Researcher: The target is a cold shock family protein from Pseudomonadota: MTLGQSASHDYESPLRAAERQGRMAMPNGTVKWFNTTKGYGFIAPEGGGKDVFVHISAVEQAGLTGLSDDQKVTFDLIEGRDGRQMAGNLKPE

The starting design is an antibody Fv, numbered sequentially along each chain: VH: QVQLQQSGAELMKPGASVKISCKATGYTFTSDVIEWVKQRPGHGLEWIGEIVPYQGYTNYNEKFKGKATFTADTSSNTAYMQLSSLTSEDSAVYYCARGDPKRRGHMDYWGQGTSVTVSS VL: DIKMTQSPSSMYASLGERVTITCKASQDISNELSWFQQKPGKSPKTLIYRASNLFDGVPSRFSGSGSGQDYSLTISSLEYEDMGIYYCLQDDRIPDTFGSGTKLEIK

This is the structural model for those sequences.
């Protein structure tokens, strides 16, 4: 794994992480908040657990310009190389 | 009962680096954001930037890129800001503050501040 | 950067007086505006978030209003404990920017 040396390039995109790791279940969740200009937000998964980070690149890949508070979505849980989770394959319900 | 406890005052020489800690108690880093703010007399409050401690994602005020570096250690529930190449312009009180994601609030709880003094 | 023009820079007011402090953003910030109070030697304390929402534990004599570029903080009846410096903050766009502050003194 060579991208450890490139960690200075901030973060691995959700699409790349999903392709590298394969997919888990497709949880449902509710958007807690999303800030389009800052480029990130969080989703509360259905059934509880830790909130899931969502980057604007995942939102754009879903064909959306942003997310609204309390919006219902489905998504893949994607684990980055450092073990931190993020949302990918985002779909509005 | 949320508290942000910052490290103590620092007296520094020009050219040195300093690392300020911000330990959160009363909650665990999840979807929270830690903000860093500079205050000098006569200059008001300046936003330095922010970190999402759980993810490591950062946003910097362009004015402070190269000056400030944010890190976080989720196992100790502590965020850090390092200031490099210190000059007298870096003498200030530095605050950490938490965002409140449930209310989309920003800087709802503040640390007590860390005074950094850079000798001329 | 969004410039936050806060006025007045300082003011004197009497106990019981209605006080209004304003912030004008250089562009629309979609109500992403907070108000803080800072007393001497203390860290800032949140009063209002998202333009008009009162933060938990803040007295009801404080209120926020406004939209677009123009925002106000109102203290309906000034109390002695309200002395301090008041700041607005926008967080709609990076970098977050503060107003220059309003020093409120009791005469």

How does it sit?

Modeller: All structures and binding outcomes here are computed estimates, not measurements. Heavy-chain Val33, Val52, Tyr57 and Pro101 cover the target's exposed aromatics: Trp33, Tyr40, Phe42, Phe53 and His55. Heavy-chain Glu50 and light-chain Asp96 form salt bridges with target Lys38, while heavy-chain Arg104 and light-chain Arg50 pair with target Asp69. This is our first template, the running best against which each variant is compared.

Researcher: What does heavy-chain T30S do in CDR-H1?

Modeller: It is expected to make little difference, so the template stays. With or without threonine's methyl group, this residue only grazes target Phe42.

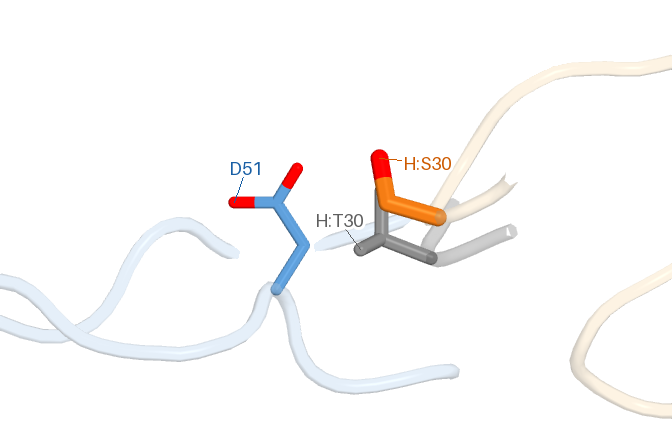
Heavy-chain T30S near target Asp51, with the old side chain gray, the new one orange and the target blue. The close-ups each come from a single predicted structure, whose polar contacts are dashed; a bond that most other predictions lack is treated as absent in the text.

Researcher: And heavy-chain V33I+P101Y with light-chain I94V?

Modeller: Together they are expected to help, and become the template. In CDR-H3, Pro101 rested on target Trp33; Tyr101 makes a backbone hydrogen bond there, lies against target Phe42 and hydrogen-bonds to target Asp51. Heavy-chain Ile33 keeps valine's aromatic partners, while light-chain Val94 stays on target Lys38 and adds a backbone hydrogen bond with target Thr37. The pose also shifts, and no substitution can take sole credit.

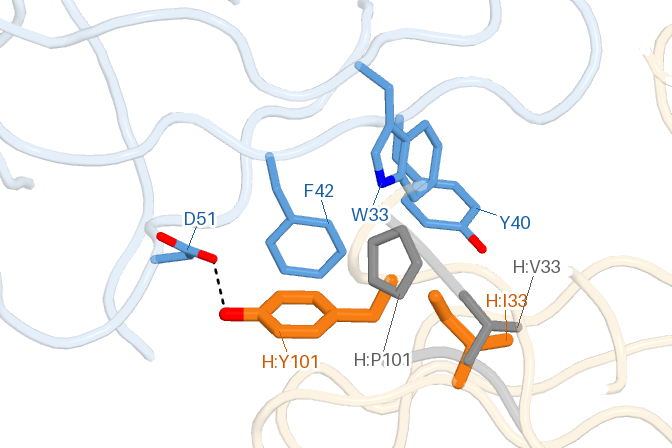
Heavy-chain V33I+P101Y with target Trp33, Tyr40, Phe42 and Asp51.

Researcher: What about heavy-chain Y101F?

Modeller: That is expected to hurt badly. Phenylalanine lacks the hydroxyl that can bond to target Asp51, a plausible cause, but this variant cannot be placed reliably, so its contacts are unknown.

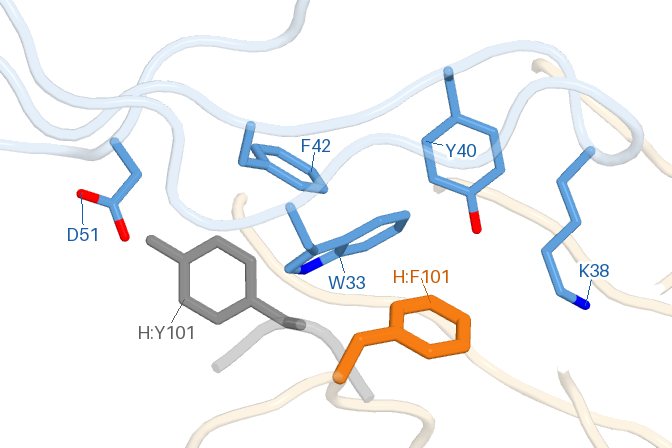
Heavy-chain Y101F laid onto the earlier pose, with target Trp33, Lys38, Tyr40, Phe42 and Asp51.

Researcher: And next door, heavy-chain D100V?

Modeller: It is expected to hurt. Aspartate only brushes target Trp33, and valine finds no lasting partner. However, heavy-chain Tyr101 loses its backbone bond to target Trp33 and its contact with Phe42, suggesting that aspartate supports the loop's shape.

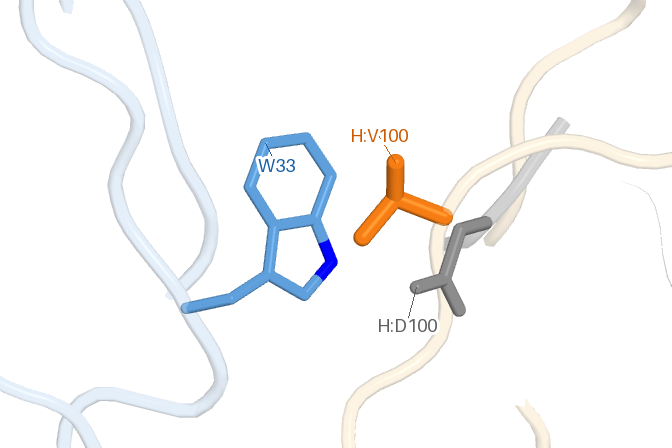
Heavy-chain D100V beside target Trp33.

Researcher: How does light-chain D91L fare in CDR-L3?

Modeller: Leucine is expected to help, and joins the template. Both residues merely skim target Asn35 and Lys38, so direct contacts don't explain it. Elsewhere, heavy-chain Tyr54 gains a hydrogen bond to the backbone of target Gln85, and heavy-chain Arg104 replaces its neighbour Arg103 against target Trp33 and Asp69.

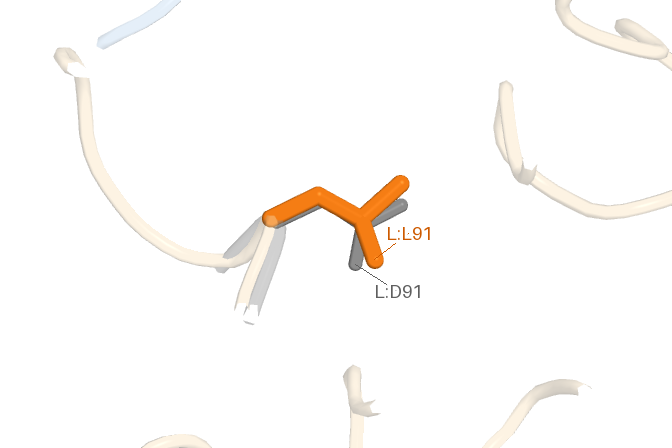
Light-chain D91L, with the old binder laid onto the new pose.

Researcher: What of heavy-chain S31D, in CDR-H1?

Modeller: This substitution is expected to help and is carried forward. Serine hardly reaches target Lys50, whereas aspartate forms a salt bridge with it. A definite polar contact may account for the gain, even though heavy-chain Ile33 comes off target Tyr40.

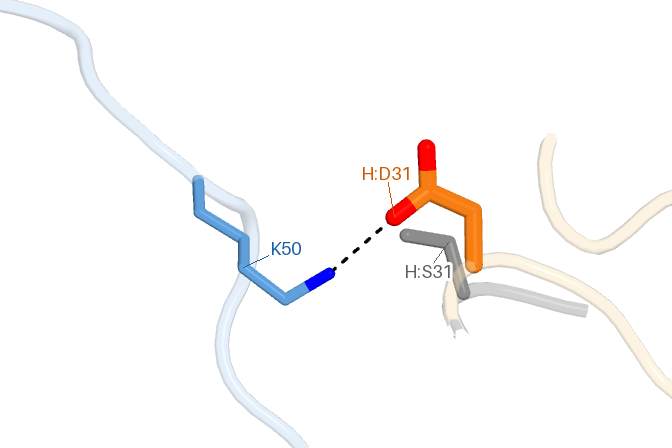
Heavy-chain S31D beside target Lys50.

Researcher: What happens with heavy-chain Y57P+N59S+Y101D?

Modeller: The combination is expected to hurt greatly. In CDR-H2, Tyr57 touched target Tyr40, Phe53 and His55; proline keeps only Phe53. Heavy-chain positions 57 and 59 both lose hydrogen bonds to the backbone of target Lys38. The new Asp101 pairs with target Lys32 but sits near target Asp51, a like charge. These effects cannot be separated.

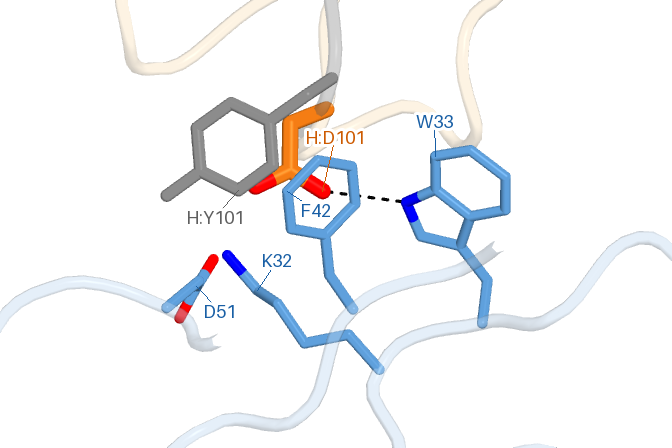
Heavy-chain Y101D with target Lys32, Trp33, Phe42 and Asp51.

Researcher: And heavy-chain Y101F on the present template?

Modeller: It is expected to hurt here too. Phenylalanine keeps the backbone bond with target Trp33 and the packing against Phe42, but loses both its packing and its hydrogen bond with target Asp51. That points to the value of tyrosine's hydroxyl.

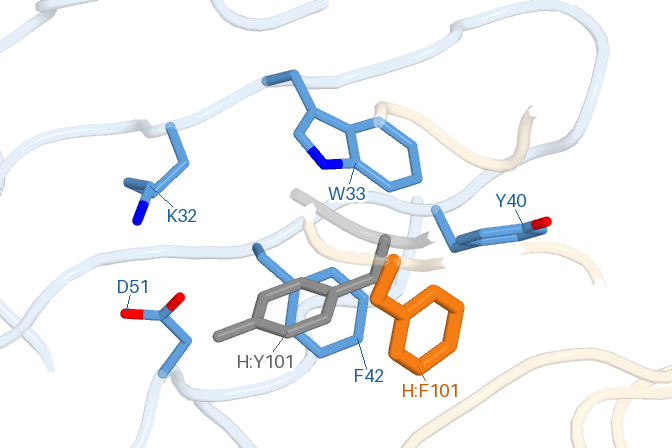
Heavy-chain Y101F with target Lys32, Trp33, Tyr40, Phe42 and Asp51.

Researcher: Further along CDR-H3, what does heavy-chain R104N do?

Modeller: Asparagine is expected to hurt. It still lies against target Trp33, but the short, neutral side chain cannot keep arginine's salt bridge with target Asp69. Light-chain Arg50 picks up that aspartate, apparently without making up the loss.

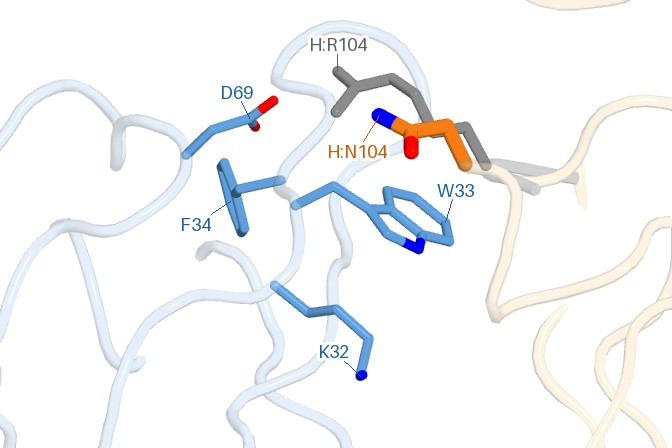
Heavy-chain R104N with target Lys32, Trp33, Phe34 and Asp69.

Researcher: And heavy-chain K102S, in the same loop?

Modeller: That change is expected to hurt. Neither residue holds a consistent contact with the target, so the contacts leave this unexplained. An effect on loop shape or overall charge is possible.

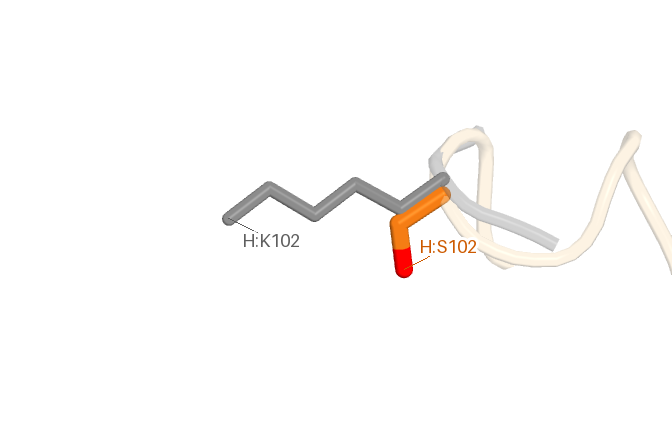
Heavy-chain K102S, with the old binder laid onto the new pose.

Researcher: How about heavy-chain D31N?

Modeller: No real change is expected, and the template keeps aspartate. Asparagine trades the salt bridge with target Lys50 for contact with target Phe42 and a hydrogen bond to the backbone of target Asp51. Negative charge therefore seems dispensable when other contacts replace it.

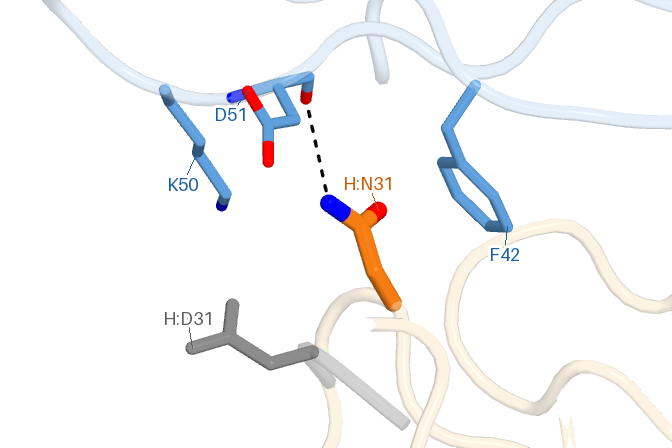
Heavy-chain D31N with target Phe42, Lys50 and Asp51.

Researcher: In CDR-H2, what does heavy-chain Y54I do?

Modeller: It is expected to hurt. Tyrosine lies against target Arg84, makes a backbone hydrogen bond with it and bonds to the backbone of target Gln85. Isoleucine only grazes that arginine, and heavy-chain Gln55 also loses its bond to target Gln85.

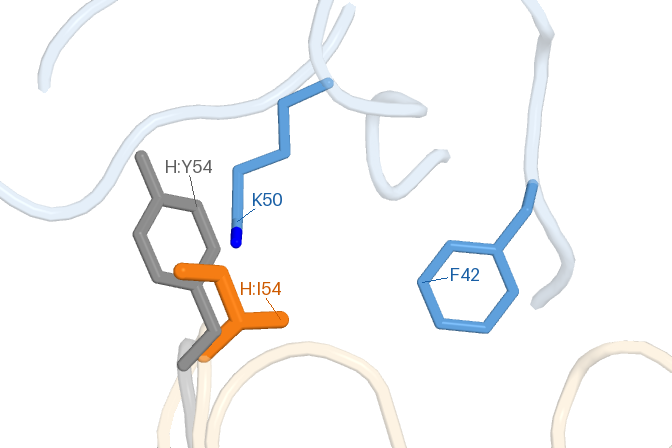
Heavy-chain Y54I with target Phe42 and Lys50, the old binder laid onto the new pose.

Researcher: And its neighbour, heavy-chain P53V?

Modeller: The expected effect is neutral, so proline stays. It scarcely meets target Arg84, and valine has no stable contact, so little is lost or gained.

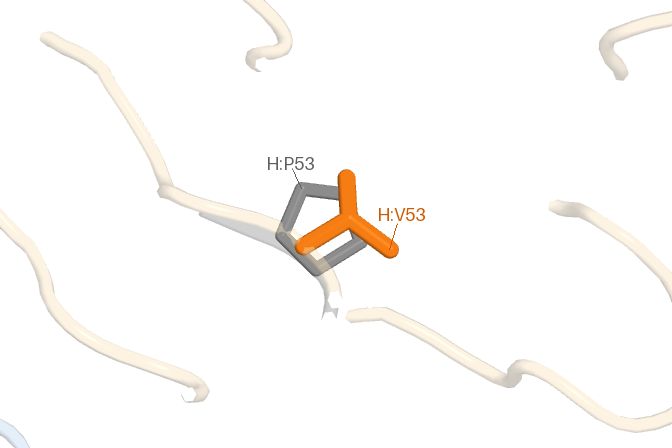
Heavy-chain P53V, with the old binder laid onto the new pose.

Researcher: What about heavy-chain Q55R?

Modeller: Arginine is expected to hurt. Glutamine rests on target Phe53 and hydrogen-bonds to the backbone of target Gln85; arginine gives up both for contact with target Met86. The longer, charged side chain seems a poorer fit.

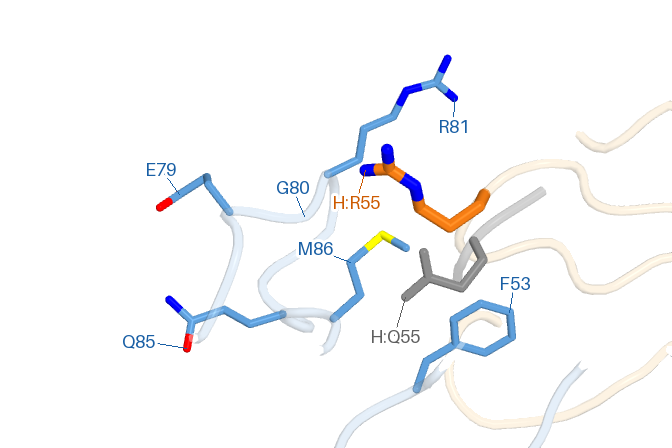
Heavy-chain Q55R with target Phe53, Glu79, Gly80, Arg81, Gln85 and Met86.

Researcher: And heavy-chain V52F, also in CDR-H2?

Modeller: This one is expected to hurt. Valine sits against target Tyr40 and Phe53, while phenylalanine meets target Phe42 and Phe53. Heavy-chain Tyr57 loses its own contact with that Phe53, suggesting that the added ring crowds it.

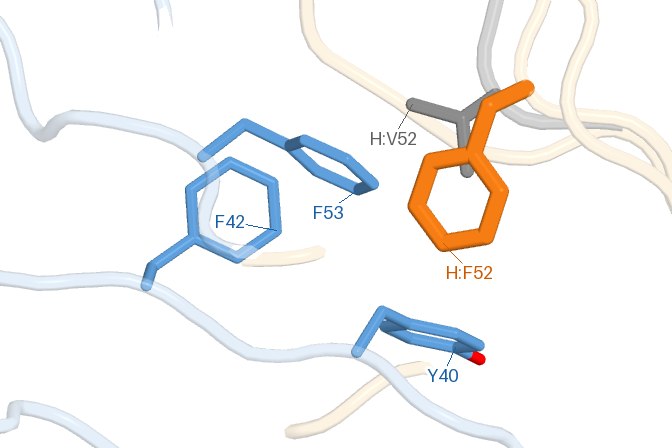
Heavy-chain V52F with target Tyr40, Phe42 and Phe53.

Researcher: How does heavy-chain Y54L fare?

Modeller: Predicted binding is about level, and the template keeps tyrosine. Leucine loses the packing against target Arg84 and the bond to Gln85 but, unlike isoleucine, preserves the backbone bond with that arginine. Backbone placement may matter more than the ring, and isoleucine's branching near the backbone may disturb it.

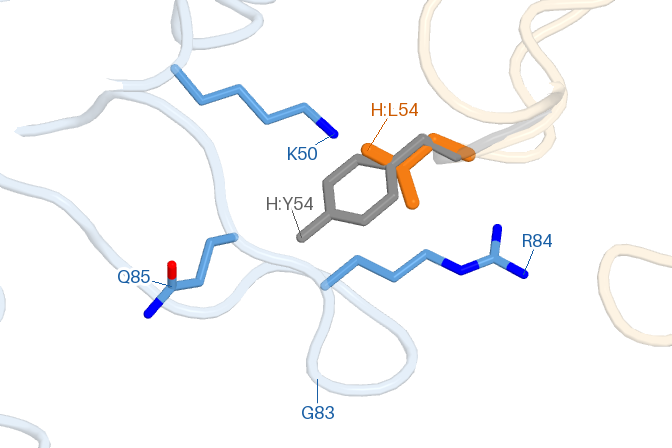
Heavy-chain Y54L with target Lys50, Gly83, Arg84 and Gln85.

Researcher: What of heavy-chain Q55Y+Y101F+R104N?

Modeller: These are expected to hurt severely. Tyr55 keeps glutamine's contacts and adds target Arg84 and Met86, but the hydrogen bond to target Asp51 and the heavy-chain salt bridge to target Asp69 disappear. Y101F and R104N are each unfavorable alone, so they may explain the drop; Q55Y's own effect is unknown.

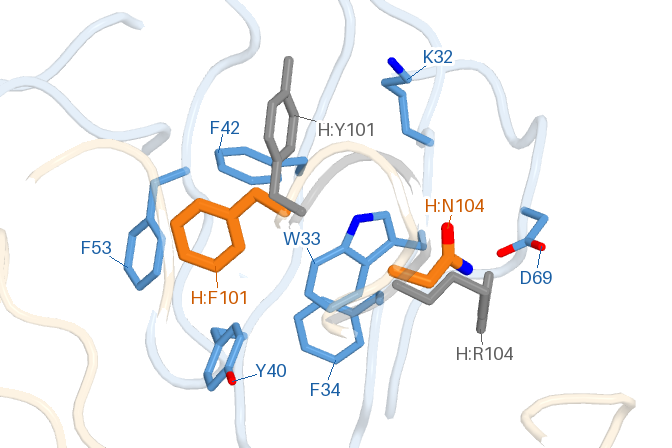
Heavy-chain Y101F+R104N with target Lys32, Trp33, Phe34, Tyr40, Phe42, Phe53 and Asp69.

Researcher: And heavy-chain Y57L+Y101L with light-chain V94I?

Modeller: That variant is expected to hurt a great deal. Heavy-chain Leu57 retains only target His55, losing Tyr40, Phe53 and the bond to Lys38's backbone. Heavy-chain Leu101 meets target Trp33 and Phe42 but loses Asp51. Light-chain Ile94 keeps valine's contacts, so the missing tyrosines are the likelier cause, though neither substitution is isolated.

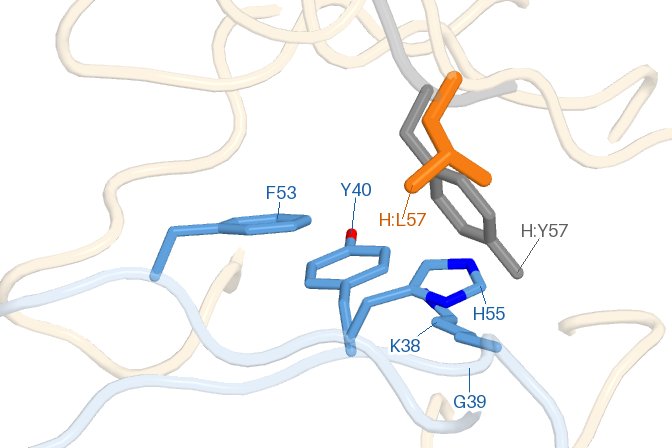
Heavy-chain Y57L with target Lys38, Gly39, Tyr40, Phe53 and His55.

Researcher: Which design is best overall?

Modeller: The template carrying heavy-chain S31D+V33I+P101Y and light-chain D91L+I94V has a confidently modelled interface and is predicted to bind far better than the start. Its sequence is: VH: QVQLQQSGAELMKPGASVKISCKATGYTFTDDIIEWVKQRPGHGLEWIGEIVPYQGYTNYNEKFKGKATFTADTSSNTAYMQLSSLTSEDSAVYYCARGDYKRRGHMDYWGQGTSVTVSS VL: DIKMTQSPSSMYASLGERVTITCKASQDISNELSWFQQKPGKSPKTLIYRASNLFDGVPSRFSGSGSGQDYSLTISSLEYEDMGIYYCLQLDRVPDTFGSGTKLEIK

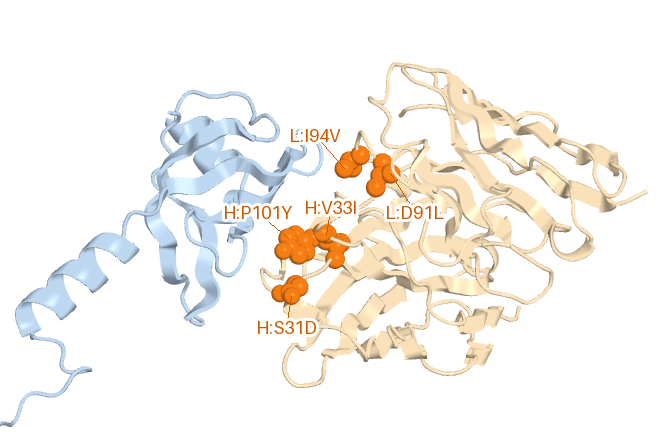
The whole final complex, target pale blue and binder pale orange, with side chains that differ from the start as orange spheres.

Researcher: What does this target want from a binder?

Modeller: The predictions favor covering its aromatic face with side chains that both pack and hydrogen-bond. The clearest case is heavy-chain Tyr101, against target Phe42 and Asp51. Heavy-chain Tyr57 appears to play a similar part, with compact Val52 and polar Gln55 nearby, and tyrosine or leucine at heavy-chain 54 keeps the backbone bond with target Arg84.

Around that face, they favor polar partners: heavy-chain Arg104 for target Asp69, and aspartate or asparagine at heavy-chain 31. Heavy-chain Glu50 and light-chain Asp96 still pair with target Lys38, though neither is varied. Leucine is preferred to aspartate at light-chain 91, for unclear reasons.

In the heavy chain, they argue against removing the hydroxyl at 101, or placing phenylalanine at 52, isoleucine at 54 or arginine at 55. They also favor keeping Asp100 and Lys102, whose replacements are expected to hurt even though these residues make little or no contact with the target.